Client: The target is a recombinase family protein from Pseudomonadota, with this sequence: MAKIIGYARVSTNDQNLDLQIDALKKDGCTKRNIFLDKVSGTKKDRPGLEACLAILEPGDTLLVSRRFH

The starting nanobody, numbered sequentially along its chain, is: QVQLQESGGGLVQAGGSLRLSCAASGNISINDITGWYRQAPGKERELVASILDEDDTSYADSVKGRFTISRDNAKNTVYLQMNSLKPEDTAVYYCAARKASPDDSSRDFLRFPFYWGQGTQVTVSS

Predicted complex (target, then binder):
């Protein structure tokens, strides 16, 4: 079964985090398939992206925020 | 159609080395390749190594220090160098890619369908 996996990078001070999660849900992600990383983290500190890559299967689709891709 | 071709698998003794290759063709470029996965019979697949650019690599804990992912633009190929192989490394290895769908400005997010190759068998005997 094809999944839609959502990924976004967020600021720790991002007051619209819930809006980004709601936007991903509107585009077809379930909450369990939404992964986040902090923008303020180091360049190589991306556990959210690694988790996305770990569950992706052929036929799945990854959604990425236009601002942070 | 997306075309990824893995090669370089085989039978090797524990402690040995293999280098896997992933070649892209069709509308997949080398820069779309995201990394390598493996799946042993009866087990869930796992992400082994990822490469988003030359400085942005990541590895599963089980392979750190033994495996190295790299990209060779001149040969249009992504490699997985596997050293100090263990029987636990026995699996089918797949390279994977994500390719952007045509941009749709009415959406908040970019869409990347995800693809694997047919796989190459690695068997490590004790």
């Amino acid at each position: 079964m094809a999944k839609i996996i959502g990924y976004a990078r967020v600021s720790t001070n991002d007051q619209n985090l819930d809006l980004q999660i709601d936007a991903l849900k509107k585009d077809g992600c379930t909450k369990r398939n939404i992964f986040l990383d902090k923008v303020s983290g180091t360049k190589k500190d991306r556990p959210g992206l690694e988790a996305c890559l770990a569950i992706l299967e052929p036929g799945d689709t990854l959604l990425v925020s236009r601002r942070f891709h | 159609q997306v075309q990824l071709q893995e090669s370089g698998g085989g039978l090797v003794q524990a402690g040995g080395s293999l280098r896997l290759s992933c070649a892209a063709s069709g509308n997949i470029s080398i820069n779309d390749i995201t990394g390598w996965y493996r799946q042993a019979p009866g087990k869930e697949r796992e992400l082994v190594a990822s490469i988003l650019d030359e400085d942005d690599t990541s590895y599963a804990d089980s392979v750190k220090g033994r495996f190295t992912i790299s990209r060779d633009n001149a040969k249009n190929t992504v490699y997985l160098q596997m050293n100090s192989l263990k029987p636990e490394d026995t699996a089918v290895y797949y390279c994977a890619a994500r390719k952007a769908s045509p941009d749709d400005s009415s959406r908040d997010f970019l869409r990347f369908p995800f693809y694997w190759g047919q796989g190459t068998q690695v068997t490590v005997s004790s």

Consultant: Every structure and binding effect we discuss comes from computation rather than measurement.

Client: The first mutant is R111V, in the binder's CDR3. Arg111 rests against the target's strand residues Thr61 and Leu63. What happens?

Consultant: Computed binding stays about level, so the starting design remains our template. Val111 keeps the Leu63 contact and loses Thr61, suggesting that arginine's length and charge are dispensable here.

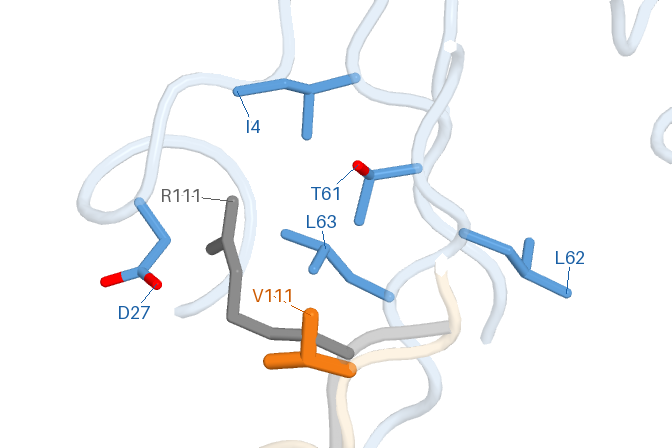
R111V near target Thr61 and Leu63, with the old side chain gray, the new one orange and target residues blue. The close-ups each come from a single predicted structure, whose polar contacts are dashed; the text goes by what most predictions agree on, which may be fewer bonds.

Client: What about F109V? In CDR3, Phe109 touches the target's helical Ala23 and Leu24 and its strand from Leu63 to Ser65.

Consultant: The modelled interface improves, and this mutant becomes the template. Val109 meets target Ala23, Leu24, Asp27 and Leu63, while binder Asp53 gains a salt bridge to target Arg46. A compact hydrophobic group probably fits more easily between helix and strand.

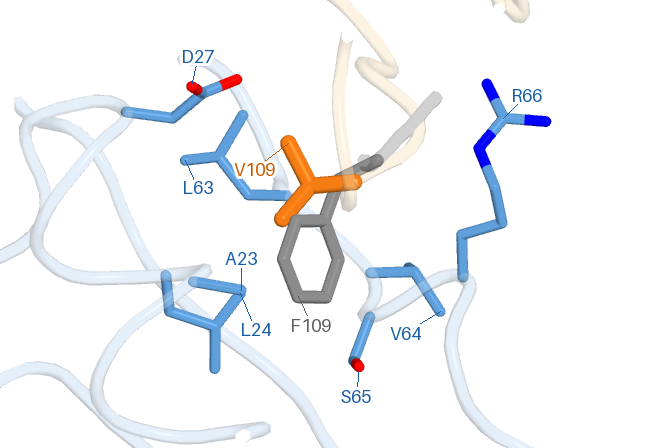
F109V among target Ala23, Leu24, Asp27 and Leu63.

Client: And D55Y, in CDR2, where Asp55 has no lasting contact with the target?

Consultant: Computed binding goes down. Tyr55 only grazes target Lys44, so the edit may give up a charge that suits this basic neighborhood while leaving a ring largely exposed.

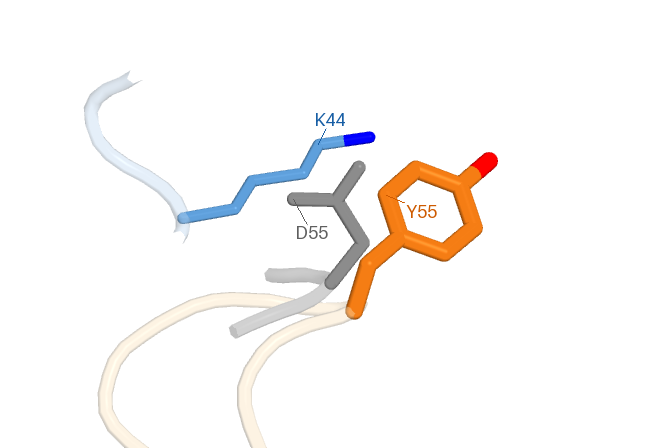
D55Y beside target Lys44.

Client: V109Y replaces the valine lying against target Ala23, Leu24, Asp27 and Leu63. How does it fare?

Consultant: The modelled interface deteriorates sharply, and Val109 stays. No reliable bound arrangement emerges, so there are no new contacts to read. Since valine also outperforms phenylalanine, I suspect that a ring crowds this site and an added hydroxyl compounds the problem.

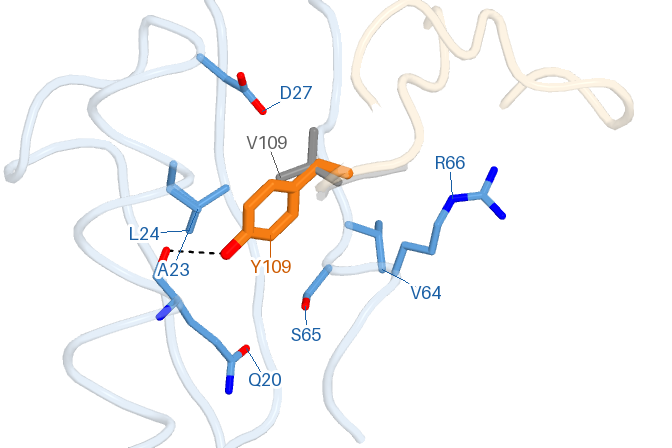
V109Y with target Ala23, Leu24 and Asp27.

Client: L52A shortens a CDR2 leucine that leans on target Arg46 and Leu49. What is the effect?

Consultant: This mutant is predicted to bind more weakly. Ala52 hardly reaches Leu49 and no longer meets Arg46. A methyl group seems too small to cover the surface that leucine buries.

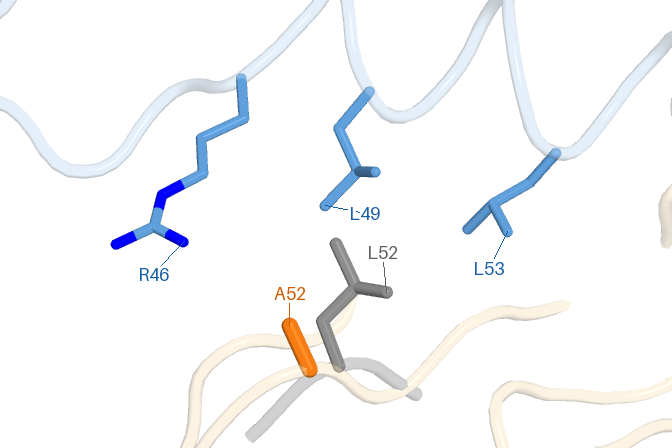
L52A near target Arg46, Leu49 and Leu53.

Client: How about F112W? Phe112, in CDR3, forms a backbone hydrogen bond with target Leu62 and lays its ring against Leu62 and Val64.

Consultant: Computed binding goes down. Trp112 retains those contacts, but others shift: binder Phe114 loses its backbone bond to target Asp60, and binder Asp53 its salt bridge to target Arg46. The larger ring may nudge the binder out of position.

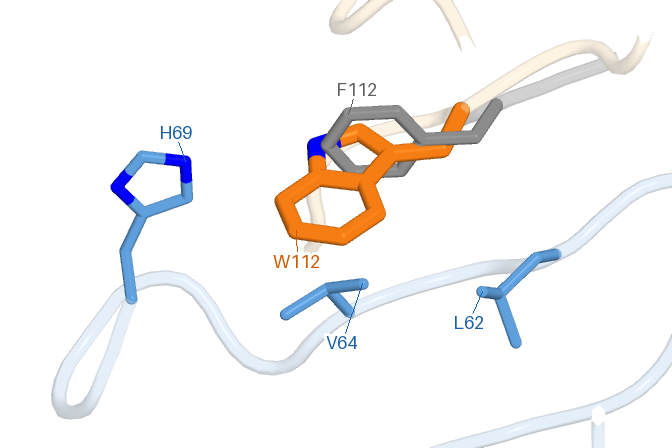
F112W with target Leu62, Val64 and His69.

Client: R107E reverses a CDR3 charge. Arg107 has a salt bridge to target Asp27 and a hydrogen bond from its backbone to target Arg66. What follows?

Consultant: Predicted binding is essentially unchanged, and the template keeps Arg107. Glu107 preserves the backbone bond, and binder Ser106 picks up hydrogen bonds to Asp27 and Arg66, perhaps offsetting the missing bridge.

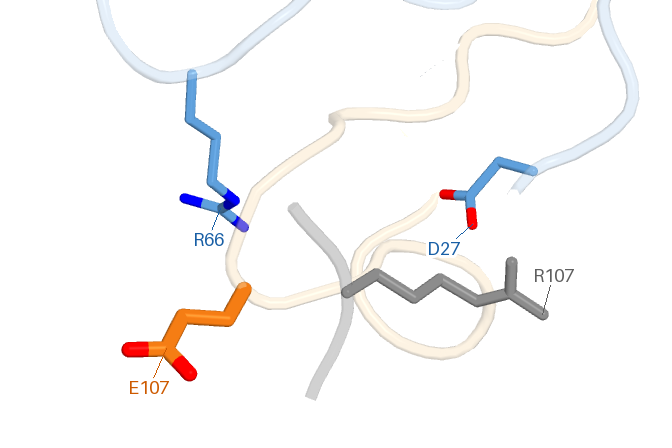
R107E near target Asp27 and Arg66.

Client: What does D56I do? Asp56, in CDR2, touches target Lys44 and forms a salt bridge with target Arg46.

Consultant: Computed binding goes up, making this the new template. Ile56 still lies against Lys44 but gives up the bridge. Isoleucine may suit the hydrocarbon stem of lysine, though the contacts don't really explain the gain.

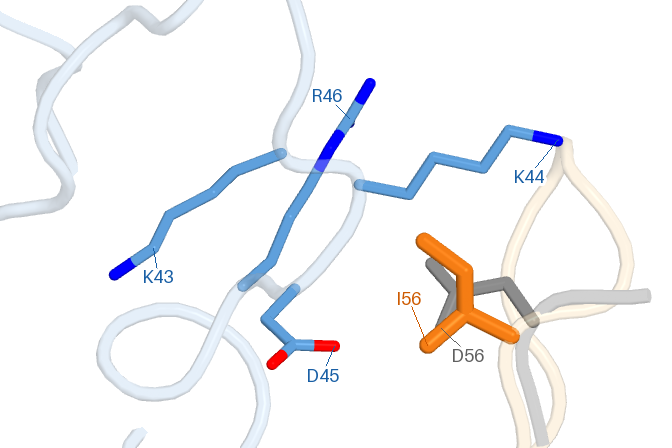
D56I beside target Lys44 and Arg46.

Client: And N31I, at a CDR1 asparagine that makes no consistent target contact?

Consultant: The modelled interface is about as good as before, and the edit is not kept. Ile31 finds no partner either, presumably because it sits too far from the target.

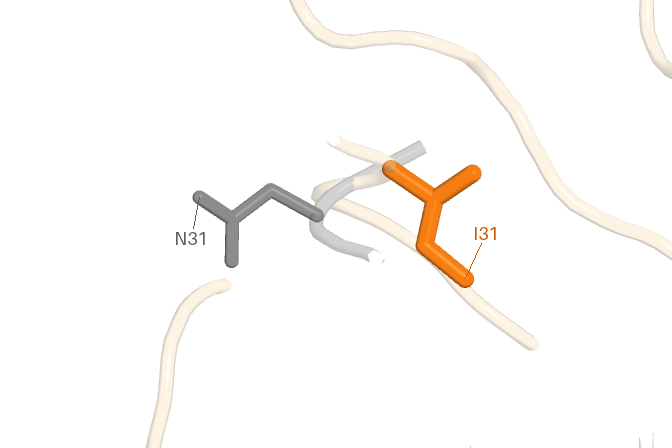
N31I, with no target residue close enough to show.

Client: R111E puts an acid in place of the arginine that touches target Thr61 and Leu63. What is predicted?

Consultant: Computed binding goes down steeply. Glu111 keeps only Leu63, just as valine does without penalty, so losing arginine is unlikely to be the cause. More probably, the negative charge is unwelcome beside that leucine and the target's nearby Asp27.

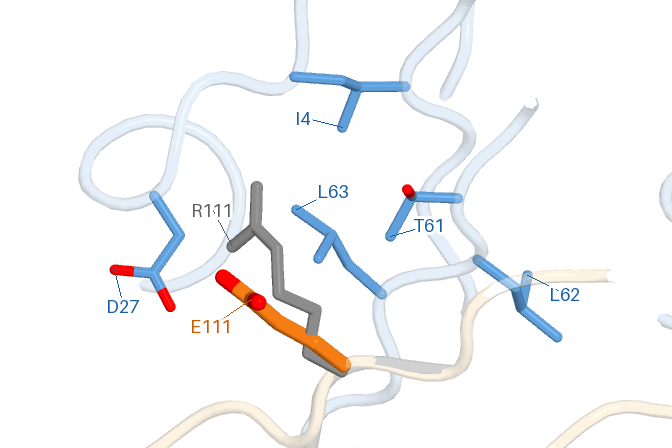
R111E with target Asp27, Thr61 and Leu63.

Client: R98L changes a CDR3 arginine that just brushes target Leu62. How does that go?

Consultant: The mutant is predicted to bind more tightly and takes over as template. Leu98 nestles against target Leu56 and Leu62, while binder Arg111 trades its contact with target Thr61 for a salt bridge to Asp27. Matching a hydrophobic patch with a nonpolar side chain is the likely benefit.

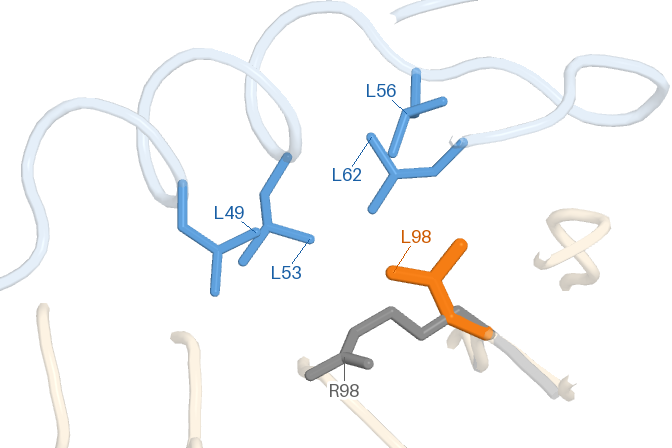
R98L among target Leu49, Leu53, Leu56 and Leu62.

Client: I56D restores aspartate where the binder's Ile56 rests on target Lys44. What comes of it?

Consultant: Computed binding holds roughly steady, so Ile56 stays. Asp56 regains the bridge to target Arg46, while binder Arg45 loses its hydrogen bond to the backbone of target Leu56. Isoleucine's earlier advantage apparently depends on the rest of the design.

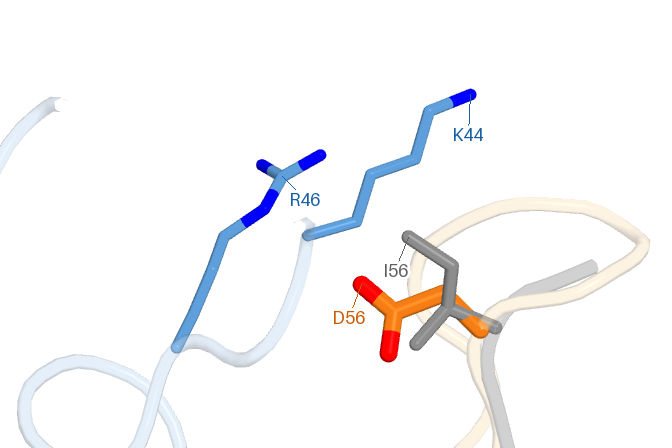
I56D beside target Lys44 and Arg46.

Client: F112M removes the ring that covers target Leu62 and Val64. Does it matter?

Consultant: There is little difference in predicted binding, and Phe112 is retained. Met112 touches both residues and keeps the backbone bond to Leu62. A flexible hydrophobic chain appears able to stand in for the ring.

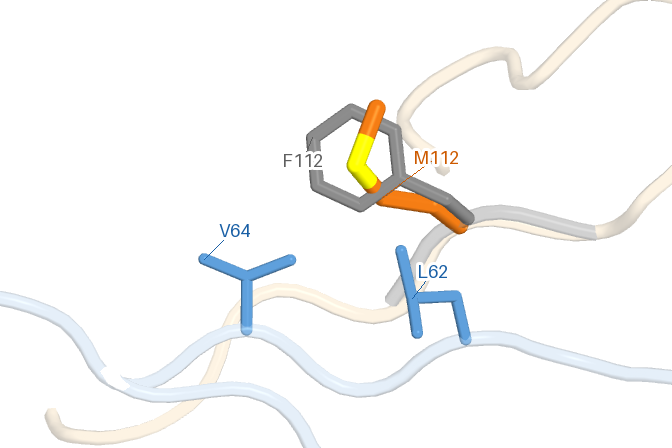
F112M against target Leu62 and Val64.

Client: What about L98I, swapping the leucine on target Leu56 and Leu62 for its isomer?

Consultant: The modelled interface deteriorates. Ile98 loses Leu56 and only skims Leu62. Branching closer to the backbone probably leaves too little bulk at the tip, where leucine meets the patch.

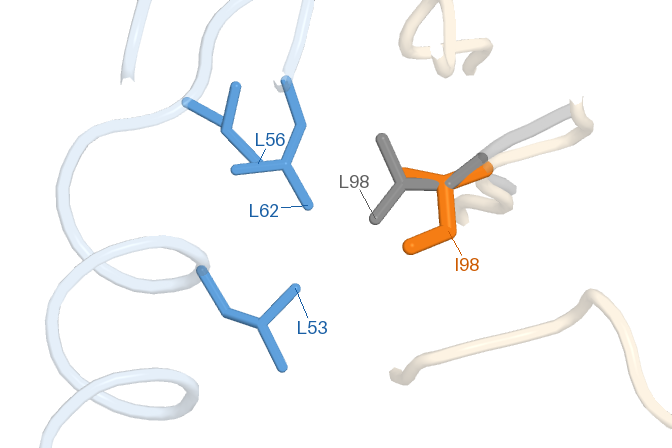
L98I near target Leu53, Leu56 and Leu62.

Client: F112Y adds a hydroxyl to the ring lying on target Leu62 and Val64. What happens?

Consultant: Computed binding is comparable, leaving the template as it is. Tyr112 preserves both contacts and the backbone bond, which suggests that the hydroxyl is accommodated without adding much.

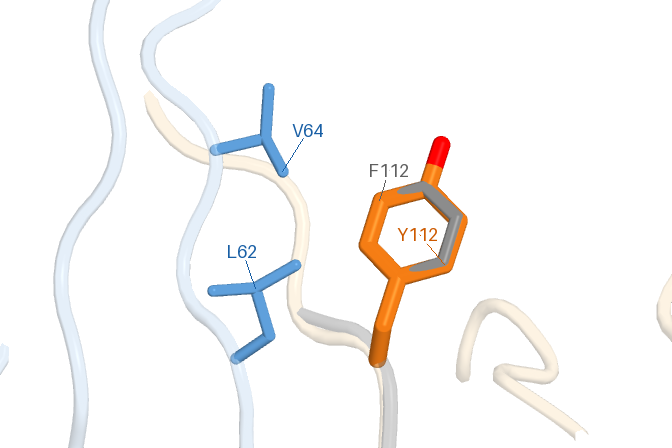
F112Y against target Leu62 and Val64.

Client: And R111I, now that the binder's Arg111 pairs with target Asp27 as well as touching Leu63?

Consultant: The mutant is expected to bind about equally well, and Arg111 remains. Ile111 holds on to Leu63 without the salt bridge. As with valine, nonpolar contact seems sufficient.

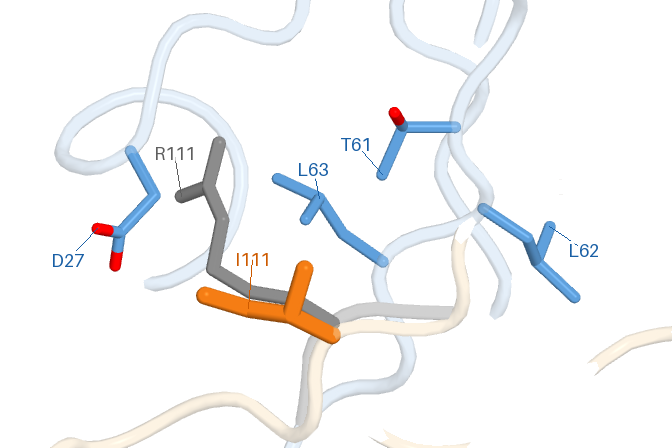
R111I with target Asp27, Thr61 and Leu63.

Client: D108R flips the charge of a CDR3 aspartate whose backbone hydrogen-bonds to that of target Arg66. What is the result?

Consultant: Computed binding hardly moves, so the template keeps Asp108. Arg108 makes the same bond, and because that bond uses only main-chain atoms, the side chain probably matters little.

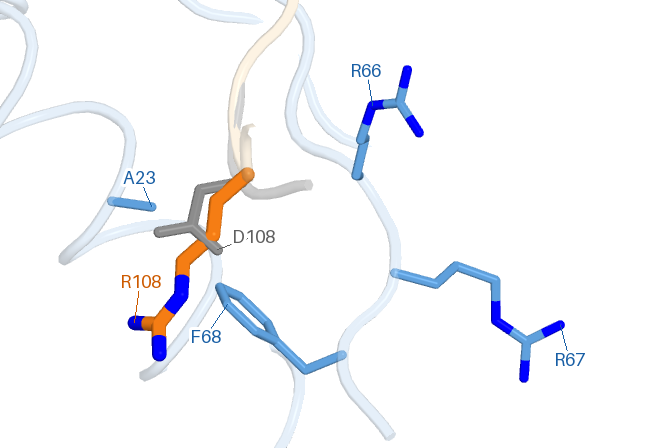
D108R near target Ala23, Arg66 and Arg67.

Client: How does F114W fare? Phe114, in CDR3, sits against target Leu56, Glu57 and Pro58 and shares a backbone bond with Asp60.

Consultant: It is predicted to bind more weakly. Trp114 keeps all those contacts, but the binder's framework Arg45 loses its hydrogen bond to the backbone of target Leu56. Extra bulk may disturb the fit, although I56D loses that same bond without penalty, so the cause is uncertain.

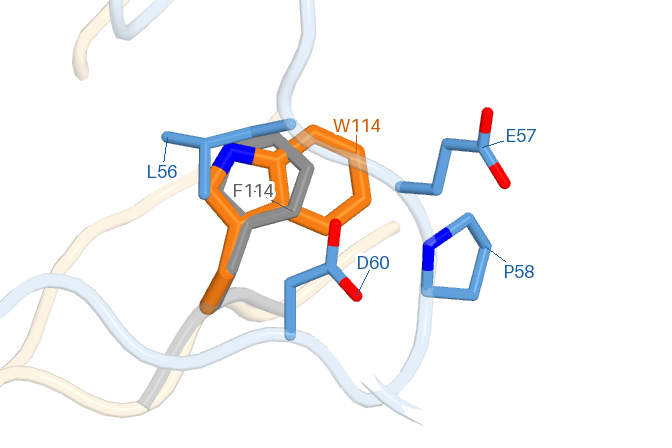
F114W with target Leu56, Glu57, Pro58 and Asp60.

Client: What does F112W do in the present template, where Phe112 still contacts target Leu62 and Val64?

Consultant: The modelled interface deteriorates here too. Trp112 maintains the packing and the backbone bond, while binder Arg111 loses its bridge to target Asp27. With methionine and tyrosine both tolerated, tryptophan's size is the likeliest problem.

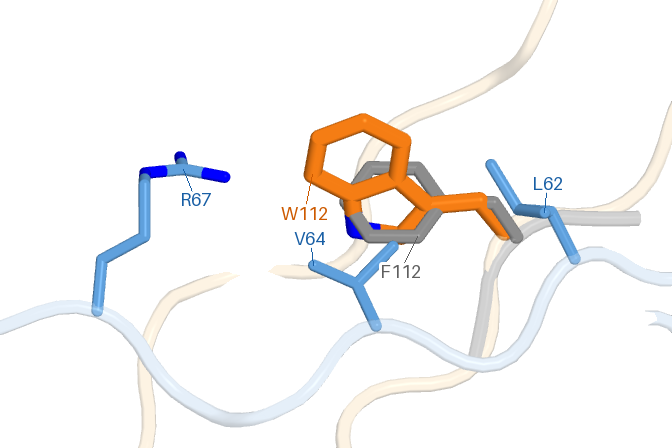
F112W with target Leu62, Val64 and Arg67.

Client: Which design comes out best overall?

Consultant: The template carrying F109V, D56I and R98L. It is predicted to bind far more tightly than the starting nanobody, though confidence in its modelled interface is only moderate. Its sequence is: QVQLQESGGGLVQAGGSLRLSCAASGNISINDITGWYRQAPGKERELVASILDEDITSYADSVKGRFTISRDNAKNTVYLQMNSLKPEDTAVYYCAALKASPDDSSRDVLRFPFYWGQGTQVTVSS

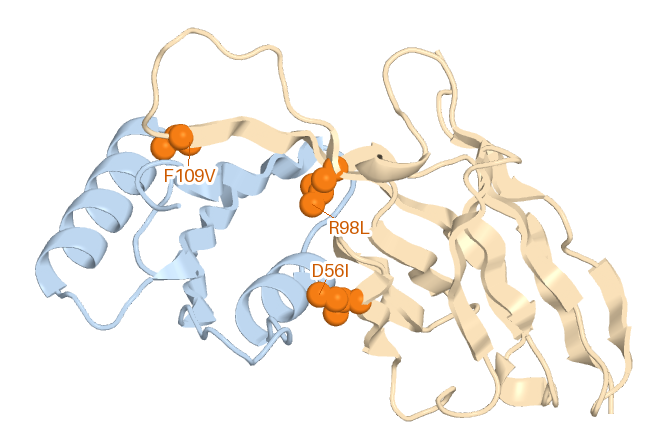
The whole final complex, with the target pale blue, the binder pale orange and side chains that differ from the start as orange spheres.

Client: So what does this target want from a binder?

Consultant: The predictions favor a CDR3 that runs alongside the target's strand, with binder residues 108, 110, 112 and 114 bonding backbone to backbone with target Arg66, Val64, Leu62 and Asp60, respectively. Framework residues Tyr37, Arg45, Leu47 and Trp116 add contacts between target Leu53 and Pro58, though no edit tests them.

Around that pairing, the models prefer hydrophobic binder side chains of well-matched size: compact valine at 109, leucine at 98 and 52, phenylalanine at 114, and phenylalanine, methionine or tyrosine at 112. Position 111 accepts arginine or a branched nonpolar residue. Positions 31, 107 and 108 tolerate the edits tried, isoleucine's edge at 56 depends on context, and individual salt bridges seem to count for little.

The predictions argue most strongly against tyrosine at 109 and glutamate at 111. They also disfavor tryptophan at 112 or 114, tyrosine at 55, and side chains that fall short of the target's leucines, such as alanine at 52 or isoleucine at 98.